User: The target is a MarR family winged helix-turn-helix transcriptional regulator from Demequina.

Target sequence: METERRTALEQLLAQSHRVTRIAAAATGSATPSSHRSVLALLARDGDHRVGEIAAELRLTQPGATQVVTALAEEGLVERCADPDDGRATRVSITPAGRTSVDHWRRDLSDALSPMLGELDDDDWAAIARTAALLASIDRSPR

Starting binder: SQLKTLRFVLEKLVDKAKKMSDQEIREFVQQHFPGKEFPDFDEFLDLMVETVREVAADFGDPEVAVEEGLNYLIYVLKLEFGIDVSQ

The two are predicted to dock like this:
Amino acid sequence: METERRTALEQLLAQSHRVTRIAAAATGSATPSSHRSVLALLARDGDHRVGEIAAELRLTQPGATQVVTALAEEGLVERCADPDDGRATRVSITPAGRTSVDHWRRDLSDALSPMLGELDDDDWAAIARTAALLASIDRSPR
Amino acid sequence: SQLKTLRFVLEKLVDKAKKMSDQEIREFVQQHFPGKEFPDFDEFLDLMVETVREVAADFGDPEVAVEEGLNYLIYVLKLEFGIDVSQ
């Protein structure tokens, strides 16, 4: 029992990551994966310092800086002063960045759908139940 | 070690990938990894092609691209393949 539940969770995490990666590759999108991850983080959780972005997304500090710079040049994020420390800079998503995040979820599902083959109603119900369970998991406030 | 081999492969490929086909990248990687080391070797090759192209696109500095690619590969190999190369 305990081993079967641990295995199911391990497989859910591993296979969800794998199929998201494969679906992202299949979109043919030129937008790099790290760019999309930064935008999703900012849209979900609000503005961040670059060091916080690096820690959250497992990027190096220079890597996160390069991604933020590229996104700012594209008009998808902007830098602003930290209201709690005027010497610090925070990164926030722009309306164009939010639009990009909103479209990405559709792009992933459109790319994944033909890979699933023919699923029956029970399979689709299982997917929907699993998604609802995952959505109910809350993260502690920052 | 596997980690040193991954770094070497990334170092050789991140600047060249734009001029290489996916098959050319796969063949280069395959030459440096016997297929018996990873239980789903074709998926490993796909991961390598994907990683090289993404970090080359994401990061202009080749040294940053290599380090980001290594960090990503260490994570994905453990999570998806059950392989720990960080030691």

Model: All structures and outcomes here are computed predictions, so real binding may differ.

User: In helix 4, binder E68 lies against target L59 and T60, hydrogen bonding to T60's side chain and backbone. What does E68N do?

Model: The mutant ranks better and becomes the current lead. N68 makes the same contacts, so they don't explain the gain, though a shorter, neutral side chain may fit more comfortably.

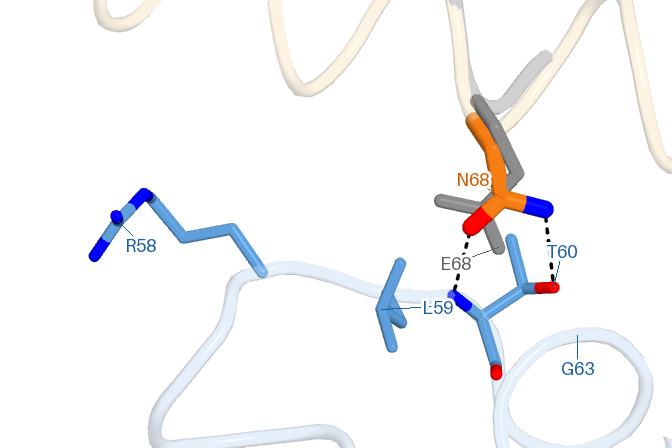
E68N near target L59 and T60, with the old side chain gray, the new one orange and target residues blue. These views use one predicted model apiece and draw its polar contacts as dashes; the description keeps to bonds found in a majority of the models.

User: Binder F59, in a loop, rests on target G63, Q66 and V67. How does F59Y fare?

Model: Predicted affinity falls. Y59 has no stable contact, and binder D58 loses its hydrogen bond to target S34. Those losses probably account for the drop, though why one added hydroxyl causes them is unclear.

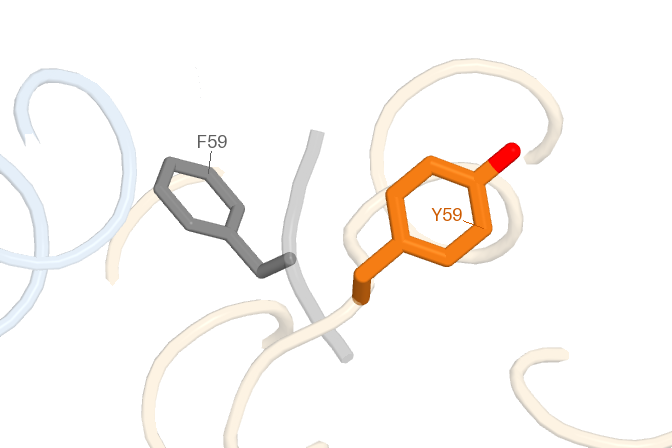
F59Y, with the old binder overlaid on the new pose and no target residue close enough to show.

User: What about E43G with V64I? Binder E43, in helix 3, forms salt bridges with target R18 and R21, while V64, in helix 4, touches target P62.

Model: The ranking hardly moves, so neither is kept. G43 gives up the salt bridges, I64 still meets P62, and binder V76 gains contact with target H17. E43 seems dispensable, unless the other changes offset its loss.

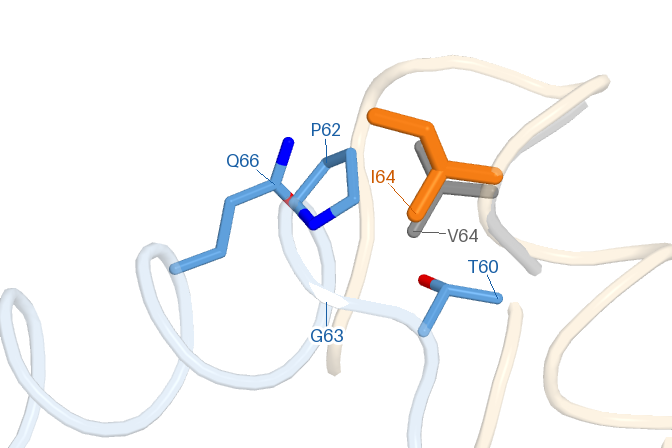
V64I near target P62, G63 and Q66.

User: In helix 3, binder E54 touches target S33, and D58 touches target P32 and hydrogen bonds to S34. What happens with E54D and D58A?

Model: This mutant is predicted to bind more tightly, and both mutations join E68N in the current lead. D54 nestles against P32 and S33, hydrogen bonding to the latter's side chain and backbone. A58 keeps only the P32 contact. The shorter acid may suit the start of this target helix, but neither mutation can be credited alone.

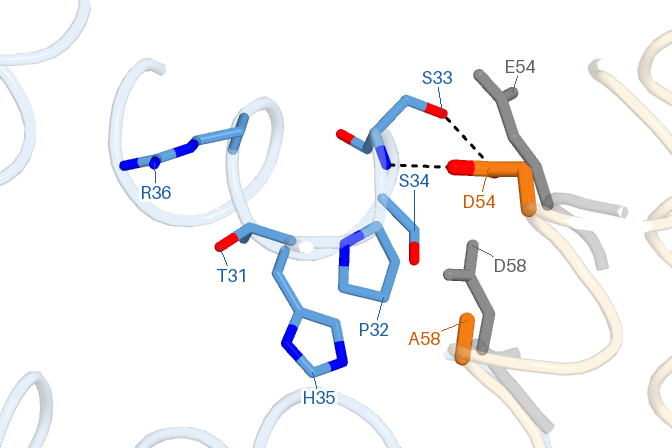
E54D and D58A beside target P32, S33 and S34.

User: And F59R, replacing the binder ring that covers target G63, Q66 and V67?

Model: The predicted effect is negative. R59 shifts to target A70 and makes a backbone hydrogen bond to Q66, which binder D61 and V64 also now contact. However, binder A58 leaves target P32, and N68 no longer nestles against target T60. A flexible, charged chain probably covers this largely nonpolar patch poorly.

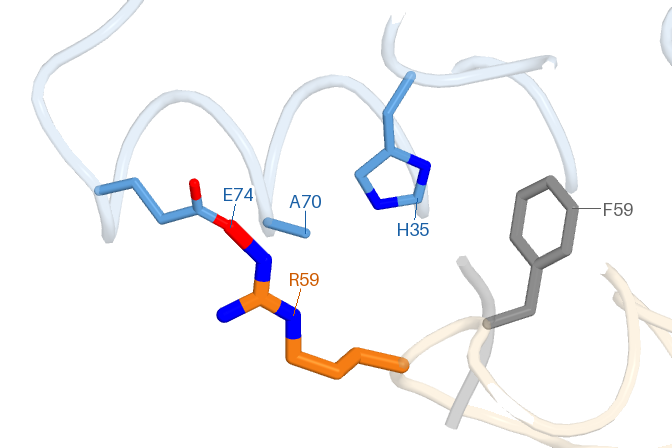
F59R near target H35, A70 and E74, with the old binder overlaid on the new pose.

User: Binder E50, in helix 3, forms a salt bridge with target R21. What does E50R do?

Model: It ranks far worse, and the binder has no reliable predicted placement. The likely cause is that attraction to R21 becomes repulsion between two arginines.

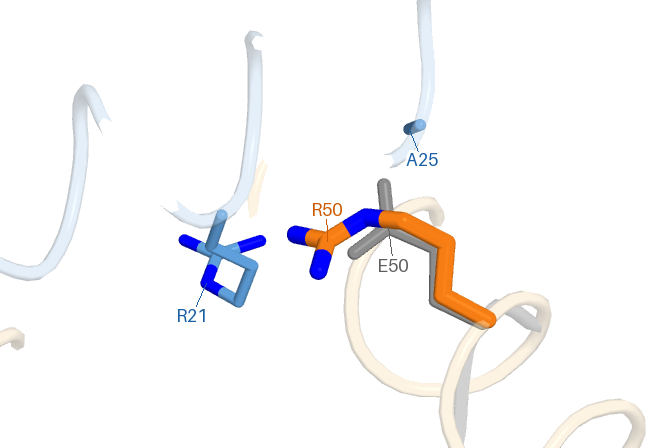
E50R near target R21 and A25, with the mutant overlaid on the earlier pose.

User: Binder A58 touches target P32, and N68 contacts target L59 and T60. What if A58D and N68E restore the starting residues?

Model: The mutant is predicted to bind more weakly, although D58 regains its hydrogen bond to target S34 and E68 retains N68's contacts. The contacts don't explain this. It agrees with the earlier preference for N68, but either mutation could contribute.

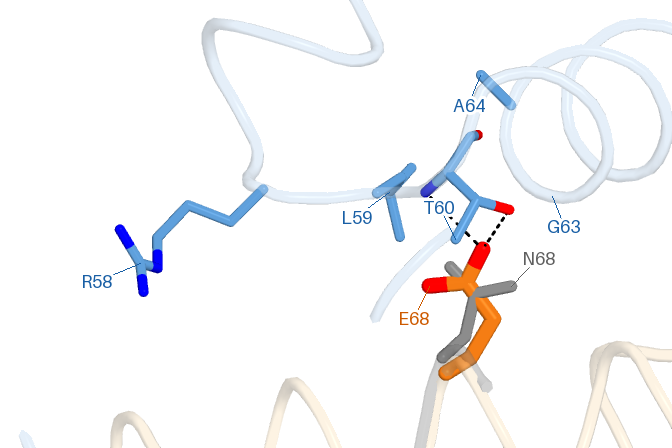
N68E near target R58, L59 and T60.

User: How about L47Y with N71Y? Binder L47, in helix 3, leans on target R21, and N71, in helix 4, just grazes target R58 and T60.

Model: Predicted affinity falls sharply, leaving no trustworthy model of the complex. One or both rings may be too bulky for the space.

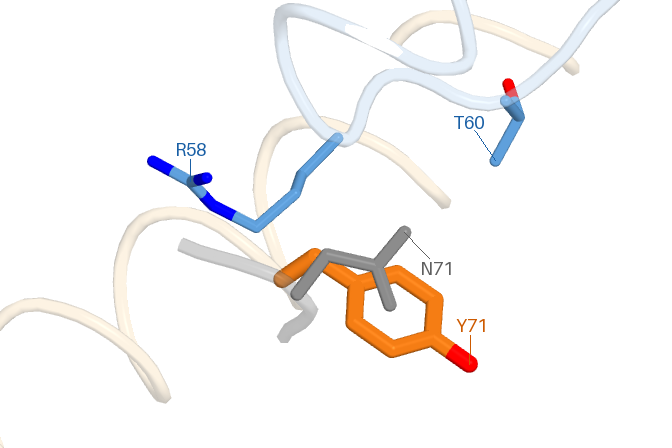
N71Y near target R58 and T60, with the mutant overlaid on the earlier pose.

User: And L47F with V76W? Binder L47 rests on target R21, while V76, in helix 4, only brushes H17 and R21.

Model: The pair is predicted to be very harmful, with no dependable binding position. Crowding around R21 is plausible. Both mutants with a ring at binder position 47 fare badly, but each has a second large substitution, so the cause isn't isolated.

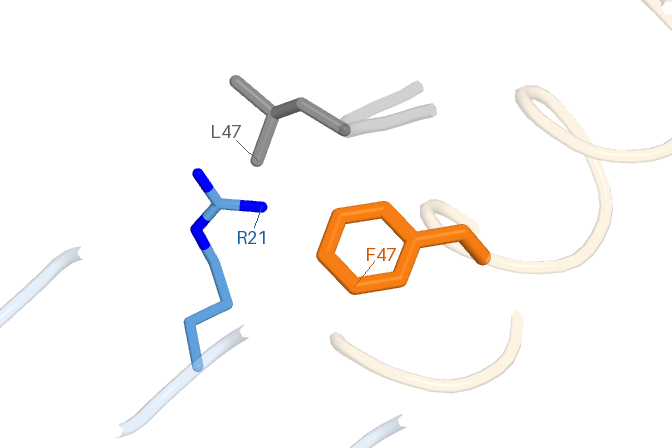
L47F beside target R21, with the mutant overlaid on the earlier pose.

User: In helix 4, binder I74 has no regular target contact, and V76 lightly meets target H17 and R21. What do I74E and V76T do?

Model: They are predicted to be harmless but no help, so the current lead stays. E74 remains off the interface, and T76 settles against H17 while binder Y75 loses that contact. Threonine is about valine's size, which may explain the tolerance.

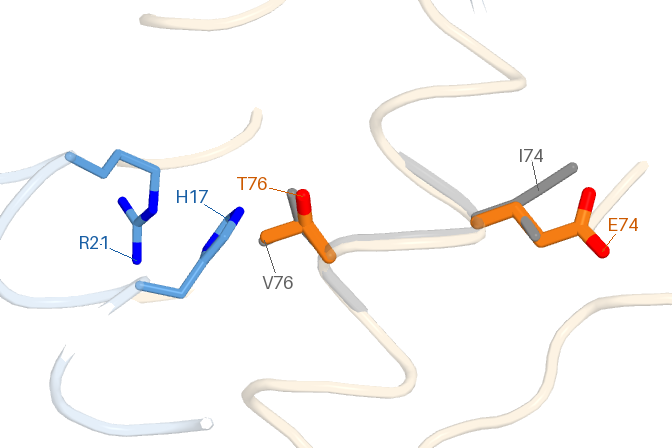
V76T and I74E, with target H17 and R21.

User: What about F59Y together with N68D? Binder F59 covers target G63, Q66 and V67, and N68 contacts target L59 and T60.

Model: Predicted affinity is essentially unchanged, and neither is carried forward. Both new residues preserve the old contacts, with D68 still hydrogen bonding to T60. Tyrosine therefore seems able to fit in some settings, though the contacts don't show whether N68D or the changes at binder positions 54 and 58 allow it.

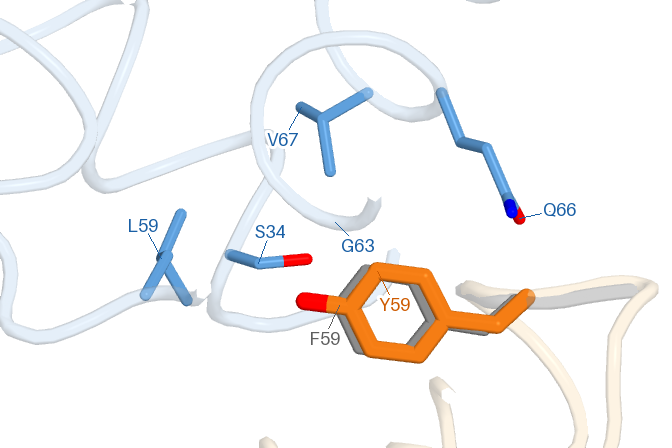
F59Y against target G63, Q66 and V67.

User: Binder D54 touches target P32 and hydrogen bonds to S33, and Y75, in helix 4, lies against target H17 and R58. How do D54F and Y75Q fare?

Model: The predicted effect is strongly negative, and the binder's placement becomes uncertain. Phenylalanine cannot make aspartate's side-chain hydrogen bonds, and glutamine lacks tyrosine's broad ring. Either loss could be responsible.

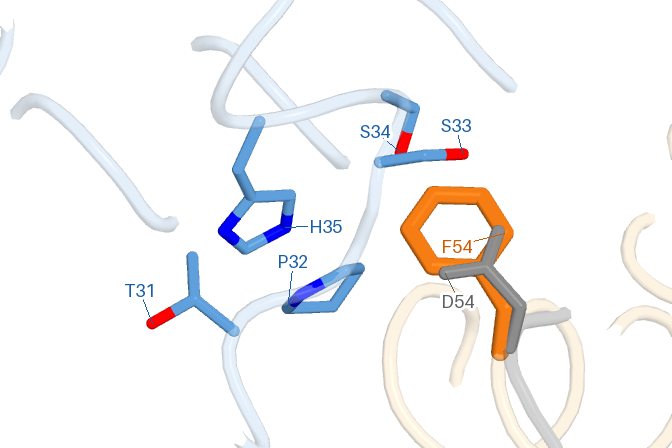
D54F near target P32, S33 and S34, with the mutant overlaid on the earlier pose.

User: Binder G35 sits in a loop with no lasting target contact. What does G35E do?

Model: It ranks about the same and isn't kept. E35 also stays clear of the target, which probably explains why its charge matters little.

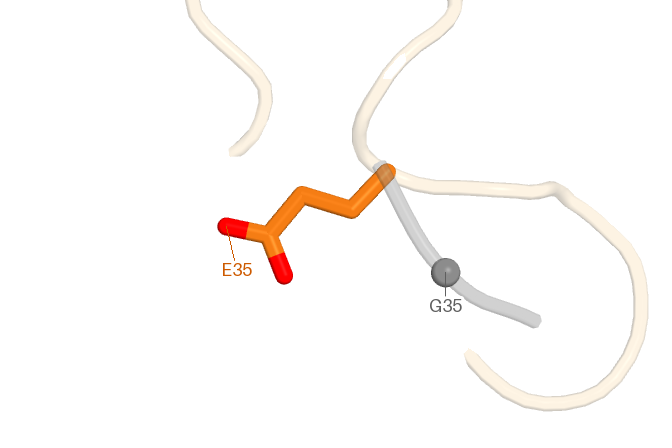
G35E, with no target residue close enough to show.

User: In the current lead, binder E43 forms a salt bridge with target R18. And E43Q?

Model: The predicted effect is neutral, so E43 stays. Q43 only skims R18. As with the mutant containing E43G, this suggests the salt bridge contributes little.

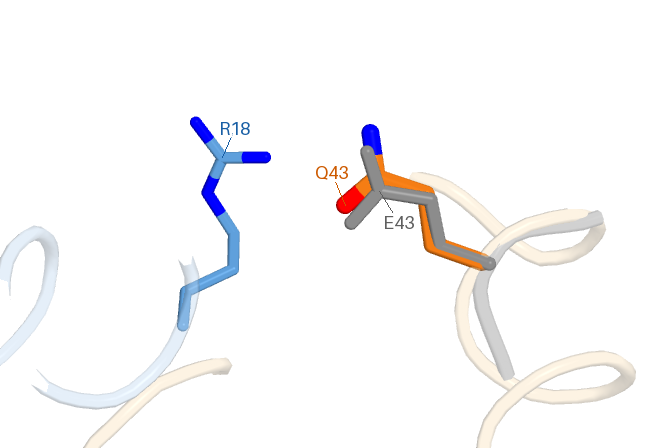
E43Q beside target R18.

User: Suppose E43Q comes with E80Q. Binder E43 pairs with target R18, while E80, in helix 4, touches R18, hydrogen bonds to H17 and forms a salt bridge with R21.

Model: That mutant ranks worse. Q43 again hardly reaches R18. Q80 still touches it and hydrogen bonds to target H17, R21 and A14's backbone, but the salt bridge is gone, and binder Y75 loses contact with H17. Since E43Q alone is neutral, the likely cause is losing E80's charge, or both charges together, beside these arginines.

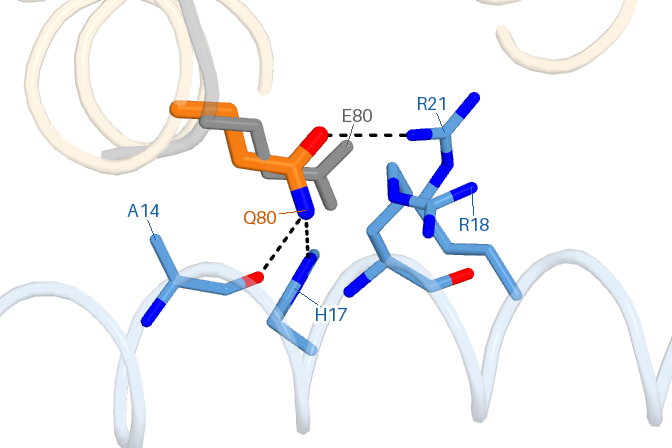
E80Q among target A14, H17, R18 and R21.

User: Binder A58 touches target P32. What does A58S do?

Model: Predicted affinity holds level, and A58 stays. S58 keeps the P32 contact and adds a hydrogen bond to target S34, perhaps merely replacing one with water.

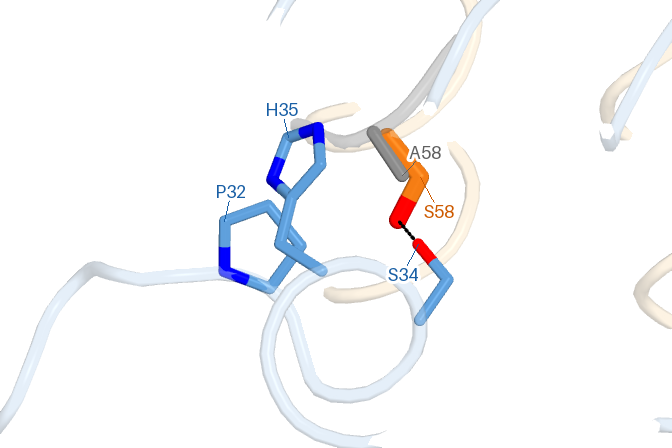
A58S near target P32, S34 and H35.

User: Which design is best overall, and what does this target want?

Model: The best carries E54D, D58A and E68N. It ranks far better than the start and has a confidently predicted interface.

Final binder: SQLKTLRFVLEKLVDKAKKMSDQEIREFVQQHFPGKEFPDFDEFLDLMVETVRDVAAAFGDPEVAVENGLNYLIYVLKLEFGIDVSQ

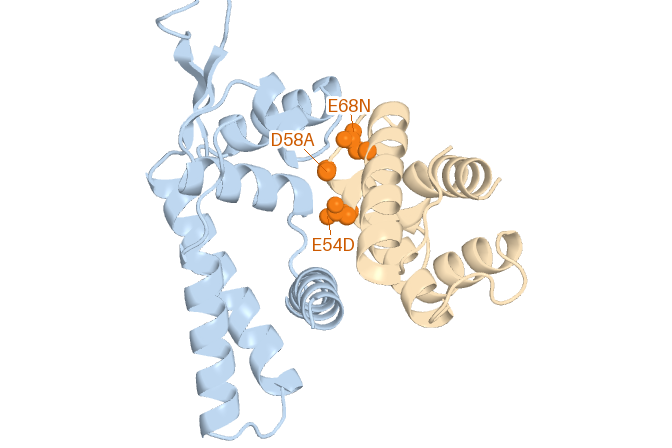
The final complex, with the target pale blue, the binder pale orange and side chains that differ from the start as orange spheres.

The predictions favor acids at binder positions 50 and 80, facing target R21, while the charge at 43 looks optional. They favor short polar side chains at the hydrogen-bonding sites: binder D54 against target S33, and N68 against target T60. At binder position 58, alanine or serine is enough beside target P32.

The modelled packing comes from binder F59 on target G63, Q66 and V67, binder L47 on target R21, and binder V64 on target P62. Binder Y75 adds a ring against target H17 and R58, and L79, which no mutant changes, covers target L13, A14 and H17.

The predictions argue against arginine at binder positions 50 and 59, and against neutralizing 43 and 80 together. Tyrosine at 59 offers no predicted gain and can be harmful. They also disfavor bulky rings at 47 paired with rings at 71 or 76, and replacing D54 and Y75 together, though those pairs leave the individual causes unresolved.